A tryptophan on one of the target's strands marks this site, beside a helical surface rich in methionine and edged with lysines. The target is a PhnB-like domain-containing protein from Onygenales.

Target sequence: MSLPTFTVPSHKIHTCLWFEKDAIKAAEYYVSLFKNSRIVSSSDTLVTFVLDGQEISLLNGGTYYTLSPAASLFTICEDQDEIDRLWTALLADGGKESQCGWLTDKFGVSWQIVPRCLMEMMGDPDKEKAKRVMDAMLKSIKFDIATLKKALDGGD

Starting minibinder, 66 residues: GFTEDERRYLPLITPEELEFAKATAKQLMALANNGDGDEIFANYFEDEDEMKDFVREVLIERLRAQ

Computed backbone of the complex, before any changes:
Amino acid sequence: MSLPTFTVPSHKIHTCLWFEKDAIKAAEYYVSLFKNSRIVSSSDTLVTFVLDGQEISLLNGGTYYTLSPAASLFTICEDQDEIDRLWTALLADGGKESQCGWLTDKFGVSWQIVPRCLMEMMGDPDKEKAKRVMDAMLKSIKFDIATLKKALDGGD
Amino acid sequence: GFTEDERRYLPLITPEELEFAKATAKQLMALANNGDGDEIFANYFEDEDEMKDFVREVLIERLRAQ
């Protein structure tokens, strides 16, 4: 069985992330988690894949550099099931939770798992509602949409 | 101001943790309003110190819940 055909022209700019090793394992894992994703090419040195339409390369560069939260994959989720699924999957086998929707996965890649509706709620023109959502956001590790909506509505 | 109990937790909040939380809040506000996060923040806080104290209060609450 051949891989599904999904052709995205190479763009002039794409993201390359430094990995210690095993970039293909990481790329295969990531493409399994997102739609519109596939491996483009792979070698012992470099793996290129498309992740939700964005071209990314992982360089097996060895131990000279370590990824950090200074660069993150900001991921917009549409509902709680998507948040829960990605949170669990990306933390598996040695990931670490951070705050406000951030996590670092077992490969050292930093992610922000953020519901679209949070952006809408924080944009509420009512300053008191926006402040309550900000308070709930700041208290969060993994975002819970029901909790954020309760804060917006003035929760008891 | 902070209560006597809250002051116990202030040393446990690192400058880096405070700045990280602030930056995330500003990022999300900027995205939410399709604009300048600092200008948008001015609509919700009188000054930078008020915003920092708001963030500190939230982080203390998380520490006490552990």

The binder's second helix runs from that tryptophan, target Trp102, across target Phe74 to Met119 and Met122. Its third and fourth helices, and the loop between them, face the target helix that carries Lys127 through Lys139. All structures and effects described here come from a computational prediction of the interface, and none is measured.

## Glutamine at position 61

E61Q leaves predicted affinity about the same. Binder Glu61, in the fourth helix, forms a salt bridge with target Lys139 but also lies near the negative charge of target Asp135. Glutamine stays against the lysine and hydrogen bonds to it, so losing an attraction may be offset by losing a repulsion. The starting sequence remains the working design.

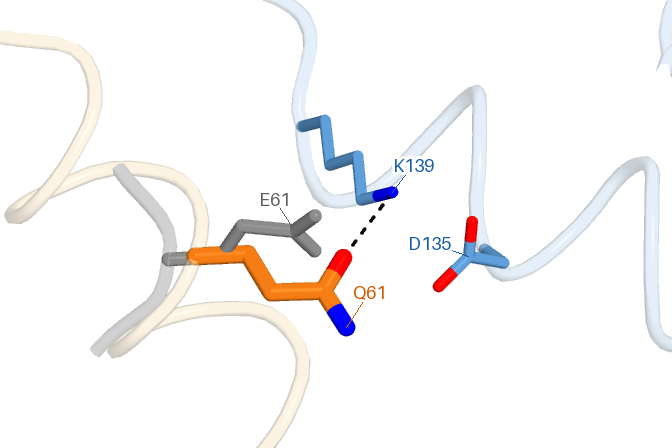
E61Q beside target Asp135 and Lys139, with the old side chain in gray, the new one in orange and target residues in blue. Dashes in these pictures mark polar contacts in a single prediction; some don't hold up in repeat predictions, and the text doesn't count them.

## Glutamate at position 43

N43E is predicted to boost binding. Binder Asn43, in the third helix, has a backbone hydrogen bond with target Lys127, whereas glutamate only grazes that residue. A negative charge near the lysine may help, although the direct contacts in this model do not explain the gain. Glu43 enters the working design.

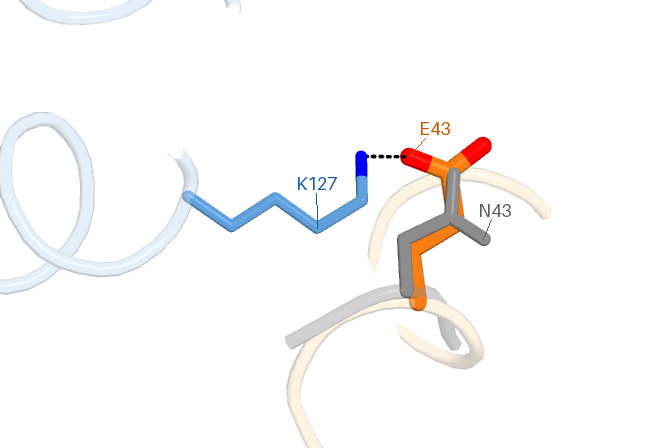
N43E with target Lys127.

## Phenylalanine at position 44

With Y44F, predicted affinity is essentially unchanged. The binder's tyrosine, also in the third helix, rests against target Lys127, Ala130 and Lys131. Phenylalanine keeps the first two and trades Lys131 for Met134, which suggests that the hydroxyl adds little to what the ring provides. Tyr44 stays.

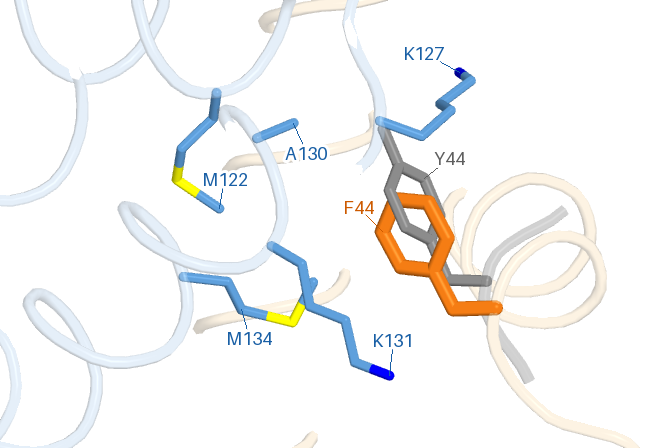
Y44F among target Met122, Lys127, Ala130, Lys131 and Met134.

## Tryptophan at position 20

The F20W variant is predicted to bind worse. Binder Phe20, in the second helix, lies against target Gln99 and Trp102. Tryptophan keeps both and adds target Cys100, but binder Arg62 loses its hydrogen bond to the backbone of target Leu138 and its contact with Lys139. The larger ring may shift the neighboring part of the interface, and it is not carried forward.

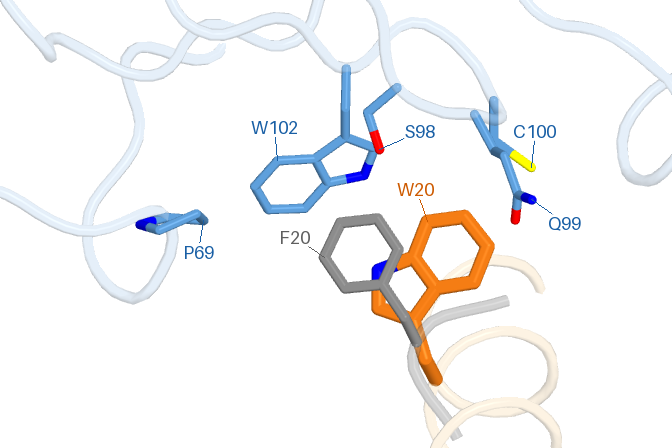
F20W near target Pro69, Gln99, Cys100 and Trp102.

## Tyrosine at position 20

Predicted affinity is lower with F20Y. Tyrosine retains target Trp102 and touches Pro69 in place of Gln99. Binder Arg62 again loses its hydrogen bond to target Leu138, along with its packing against Gln99, and binder Phe54 parts from target Lys131. Even a hydroxyl may be more than fits on a rigid ring here, so the working design is unchanged.

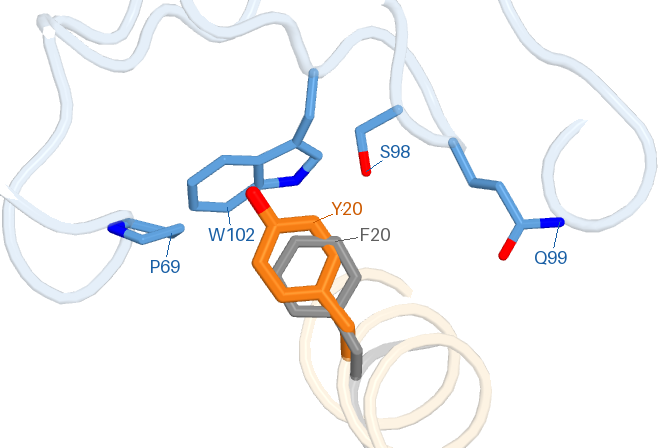
F20Y beside target Pro69, Ser98, Gln99 and Trp102.

## Tyrosine at position 62

R62Y is predicted to diminish binding. From the fourth helix, binder Arg62 lies along target Gln99 and Lys139 and hydrogen bonds to both Gln99 and the Leu138 backbone. Tyrosine touches only target Ile141, and binder residues 20, 44 and 45 also lose contacts. Arginine's reach and multiple hydrogen bond donors probably let it bridge the target's strand and helix as tyrosine cannot. Arg62 is retained.

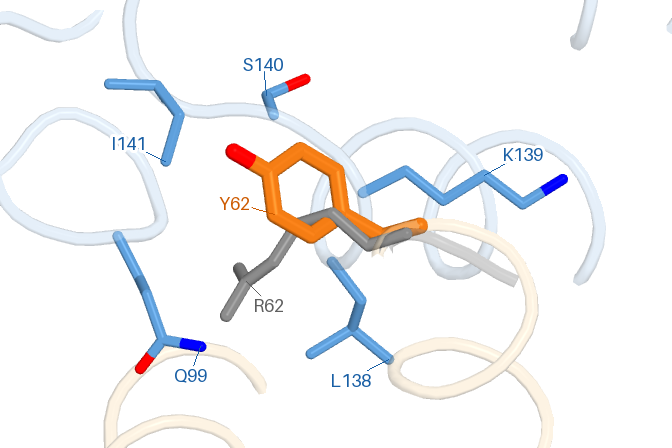
R62Y with target Gln99, Leu138, Lys139 and Ile141.

## Glutamate at position 45

The F45E variant is predicted to bind more weakly. Binder Phe45 sits in the loop between the third and fourth helices, against target Lys131 and Met134. The variant cannot be placed reliably on the target, so its contacts are unknown. Losing a nonpolar ring beside the methionine is a plausible cause, and the replacement is dropped.

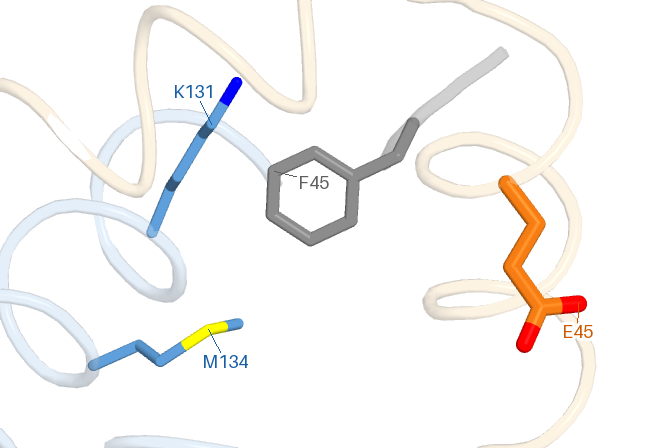
F45E laid onto the earlier design's pose, near target Lys131 and Met134.

## Glutamate at position 32

Predicted affinity falls with A32E. Binder Ala32, in the second helix, tucks against target Met119 and Met122. Glutamate keeps Met119, loses Met122 and meets the like charge of target Glu120. Some new packing appears along the helix, but binder Thr24 loses its hydrogen bond to target Trp102, and binder Phe54 leaves target Leu138. Both repulsion and bulk could be responsible. Ala32 stays.

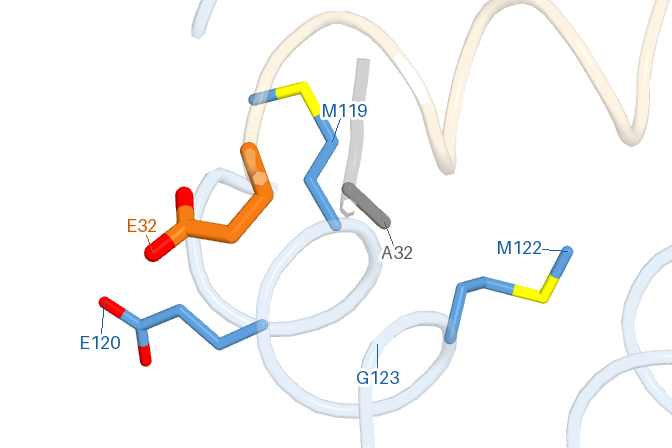
A32E beside target Met119, Glu120, Met122 and Gly123.

## Aspartate at position 45

F45D is predicted to bind worse than the working design. Where phenylalanine meets target Lys131 and Met134, aspartate finds no lasting partner. The binder's second helix gains contacts, but binder Met29 loses target Met134, and binder Tyr44 loses target Lys127 and Ala130. Taken with F45E, this suggests that a nearby lysine is not enough to make an acid a substitute for the ring. Phe45 is kept.

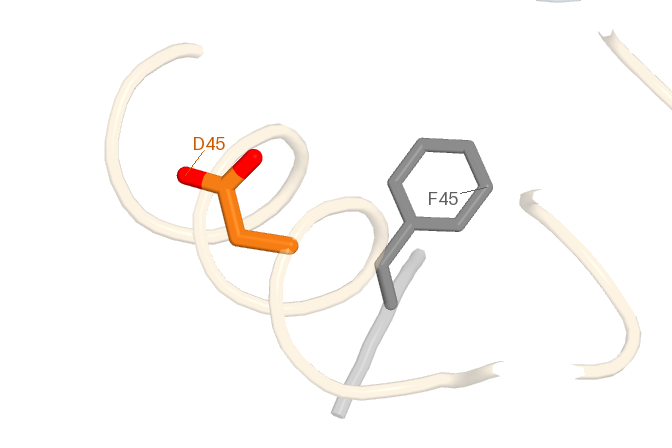
F45D with the old binder laid onto the new pose and no target residue close enough to draw.

## Glutamine at position 58

V58Q makes little difference to predicted affinity. Binder Val58, in the fourth helix, touches target Asp135, Leu138 and Lys139. Glutamine keeps these neighbors and adds a hydrogen bond to Asp135, whose benefit may be spent on removing water from the polar side chain. The replacement is not adopted.

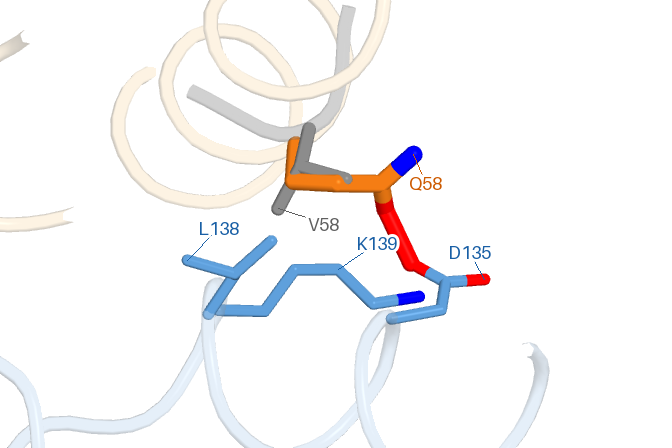
V58Q facing target Asp135, Leu138 and Lys139.

## Methionine at position 20

With F20M, predicted affinity rises sharply. Methionine holds phenylalanine's contacts with target Gln99 and Trp102 and also reaches Pro69. Elsewhere, binder Leu28 gains target Leu118 and binder Arg62 gains target Ile141, while binder Leu31 loses target Met119. A slim, flexible side chain probably follows this surface better than any of the three aromatic residues. Met20 joins Glu43 in the working design.

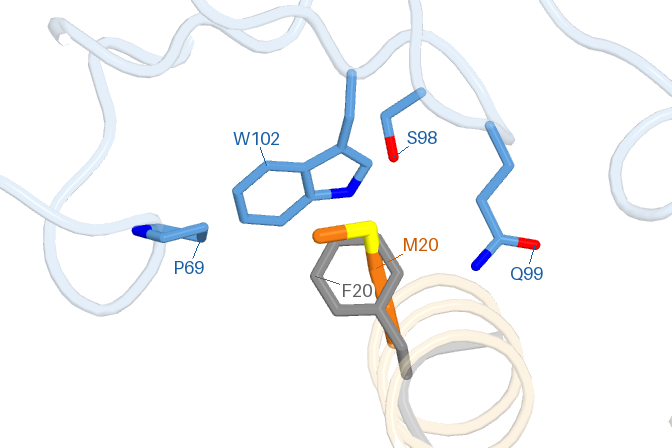
F20M among target Pro69, Ser98, Gln99 and Trp102.

## Alanine at position 58

The V58A variant is predicted to bind more tightly. Alanine touches target Leu138 and Lys139, just as valine does in the working design, and binder Arg62 loses target Ile141, so the contacts do not account for the gain. Alanine favors helices more than valine does, but so does glutamine, which made no difference earlier, so that can be only part of an explanation. Ala58 is carried forward.

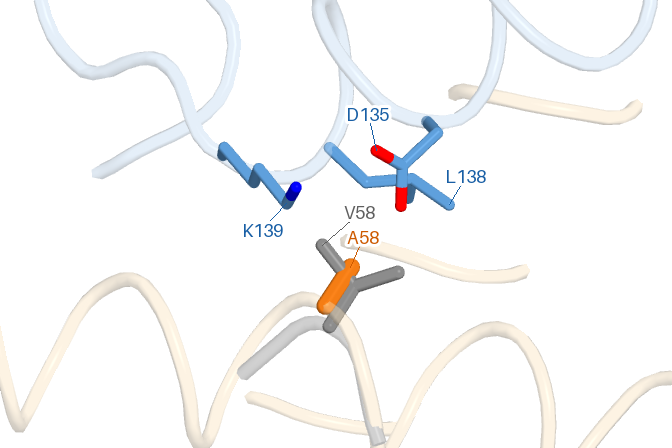
V58A with target Asp135, Leu138 and Lys139.

## Glutamine at position 17

Predicted affinity holds steady with E17Q. Binder Glu17, in the second helix, has a backbone hydrogen bond with target Gln99, and glutamine preserves it. That interaction appears not to need a charged side chain. The working design keeps Glu17.

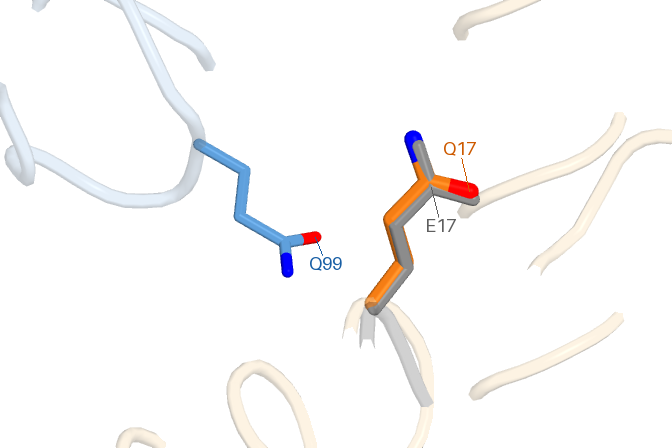
E17Q next to target Gln99.

## Leucine at position 54

F54L is predicted to diminish binding greatly. Binder Phe54, in the fourth helix, spans target Lys131, Met134, Asp135 and Leu138. Leucine gives up Lys131 and Met134 and picks up Lys139, while binder Met20, Ala58 and Glu61 all lose contacts. Binder Glu50 gains a salt bridge with target Lys131 but also approaches the like charge of Asp135. The broad ring seems necessary to cover this stretch of helix, and Phe54 remains.

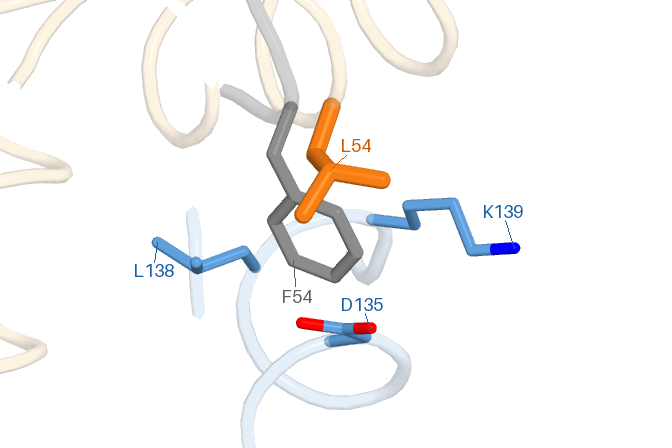
F54L with the old binder laid onto the new pose, beside target Asp135, Leu138 and Lys139.

## Isoleucine at position 29

The M29I variant is predicted to bind about as well as the working design. Binder Met29, in the second helix, touches target Met122 and Met134, while the shorter isoleucine reaches only Met134. Contacts from the binder's third helix are both gained and lost, and the changes may balance. Met29 stays.

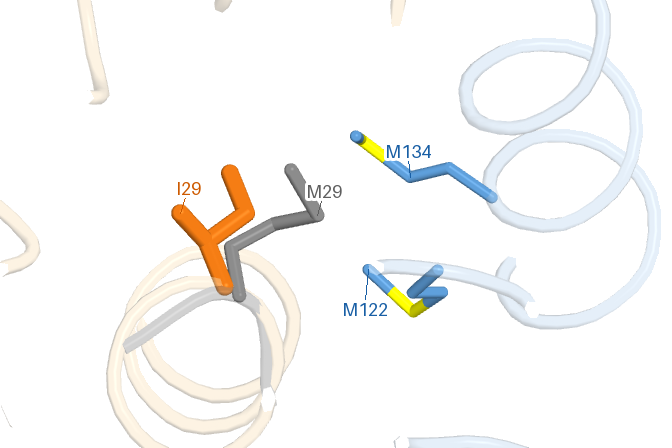
M29I with target Met122 and Met134.

## Isoleucine at position 61

Predicted affinity is far lower with E61I. In the working design, binder Glu61 lies against target Lys139, whereas isoleucine makes no consistent contact. The interface rearranges: binder Glu50 pairs with target Lys131, binder Phe54 loses that lysine, and binder Met20 loses target Gln99. Since glutamine was tolerated earlier, a long polar side chain may matter more here than charge. Glu61 is retained.

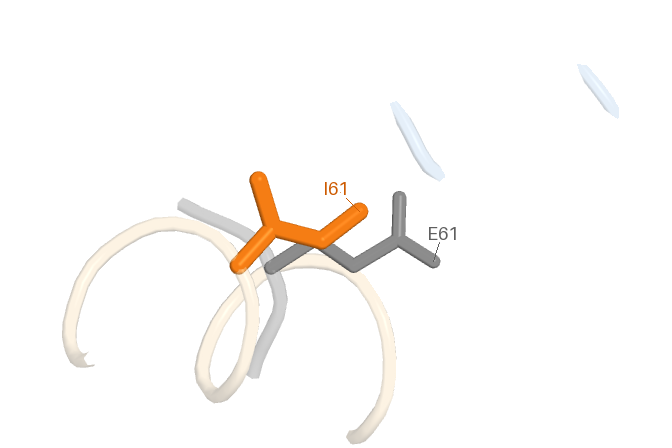
E61I with the old binder laid onto the new pose and no target residue near enough to show.

## Leucine at position 25

A25L is predicted to boost binding. Binder Ala25, in the second helix, only brushes target Met122, Met134, Met137 and Leu138. Leucine settles against the last three, probably filling nonpolar space that a methyl group leaves open. Around target Met134, binder Tyr44 gains contact as Phe41 and Phe45 lose it. Leu25 enters the working design.

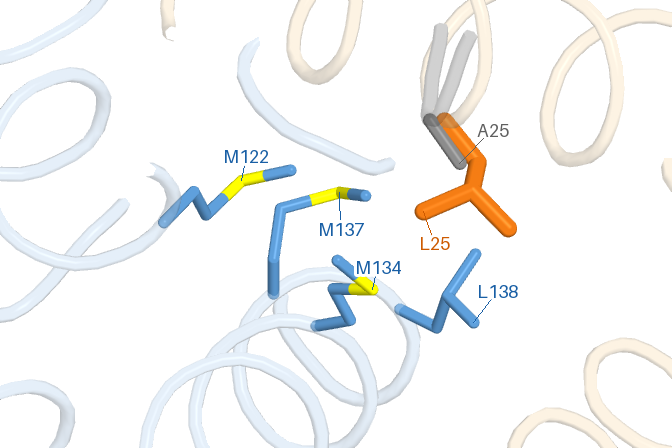
A25L among target Met122, Met134, Met137 and Leu138.

## What the predictions favor

The best design of the series combines F20M, A25L, N43E and V58A. It is predicted to bind far better than the start, and its interface is modelled with confidence.

Final sequence: GFTEDERRYLPLITPEELEMAKATLKQLMALANNGDGDEIFAEYFEDEDEMKDFVREALIERLRAQ

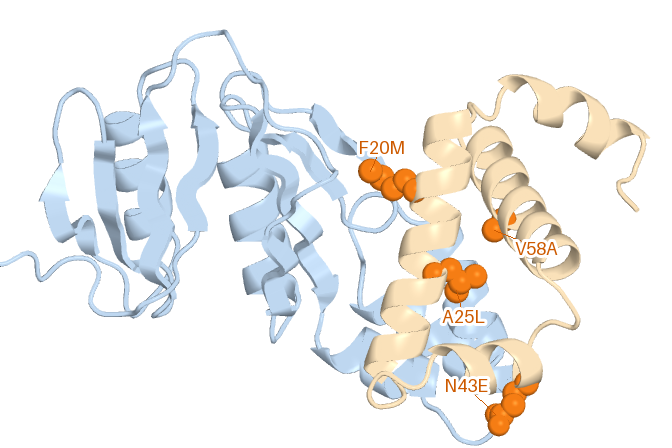
The final complex, with the target in pale blue, the binder in pale orange and the side chains changed by F20M, A25L, N43E and V58A as orange spheres.

The predictions favor a second helix whose nonpolar side chains match the space available: flexible methionine at binder position 20, against target Pro69, Gln99 and Trp102; leucine at 25, against target Met134, Met137 and Leu138; and alanine at 32. Binder Thr24, Gln27 and Leu28 add hydrogen bonds and packing in the model, though no variant tests them.

Along the target's lysine-bearing helix, the favored binder has phenylalanine at 45 and 54, alanine at 58 and glutamate at 43, which forms a salt bridge with target Lys127 in the final model. It also has glutamate or glutamine at 61, and arginine at 62 to link target Gln99 with the Leu138 backbone. Binder positions 17, 29 and 44 tolerate the conservative replacements tried. The predictions argue against larger rings at 20, glutamate at 32, either acid at 45, tyrosine at 62 and, most strongly, leucine at 54 or isoleucine at 61.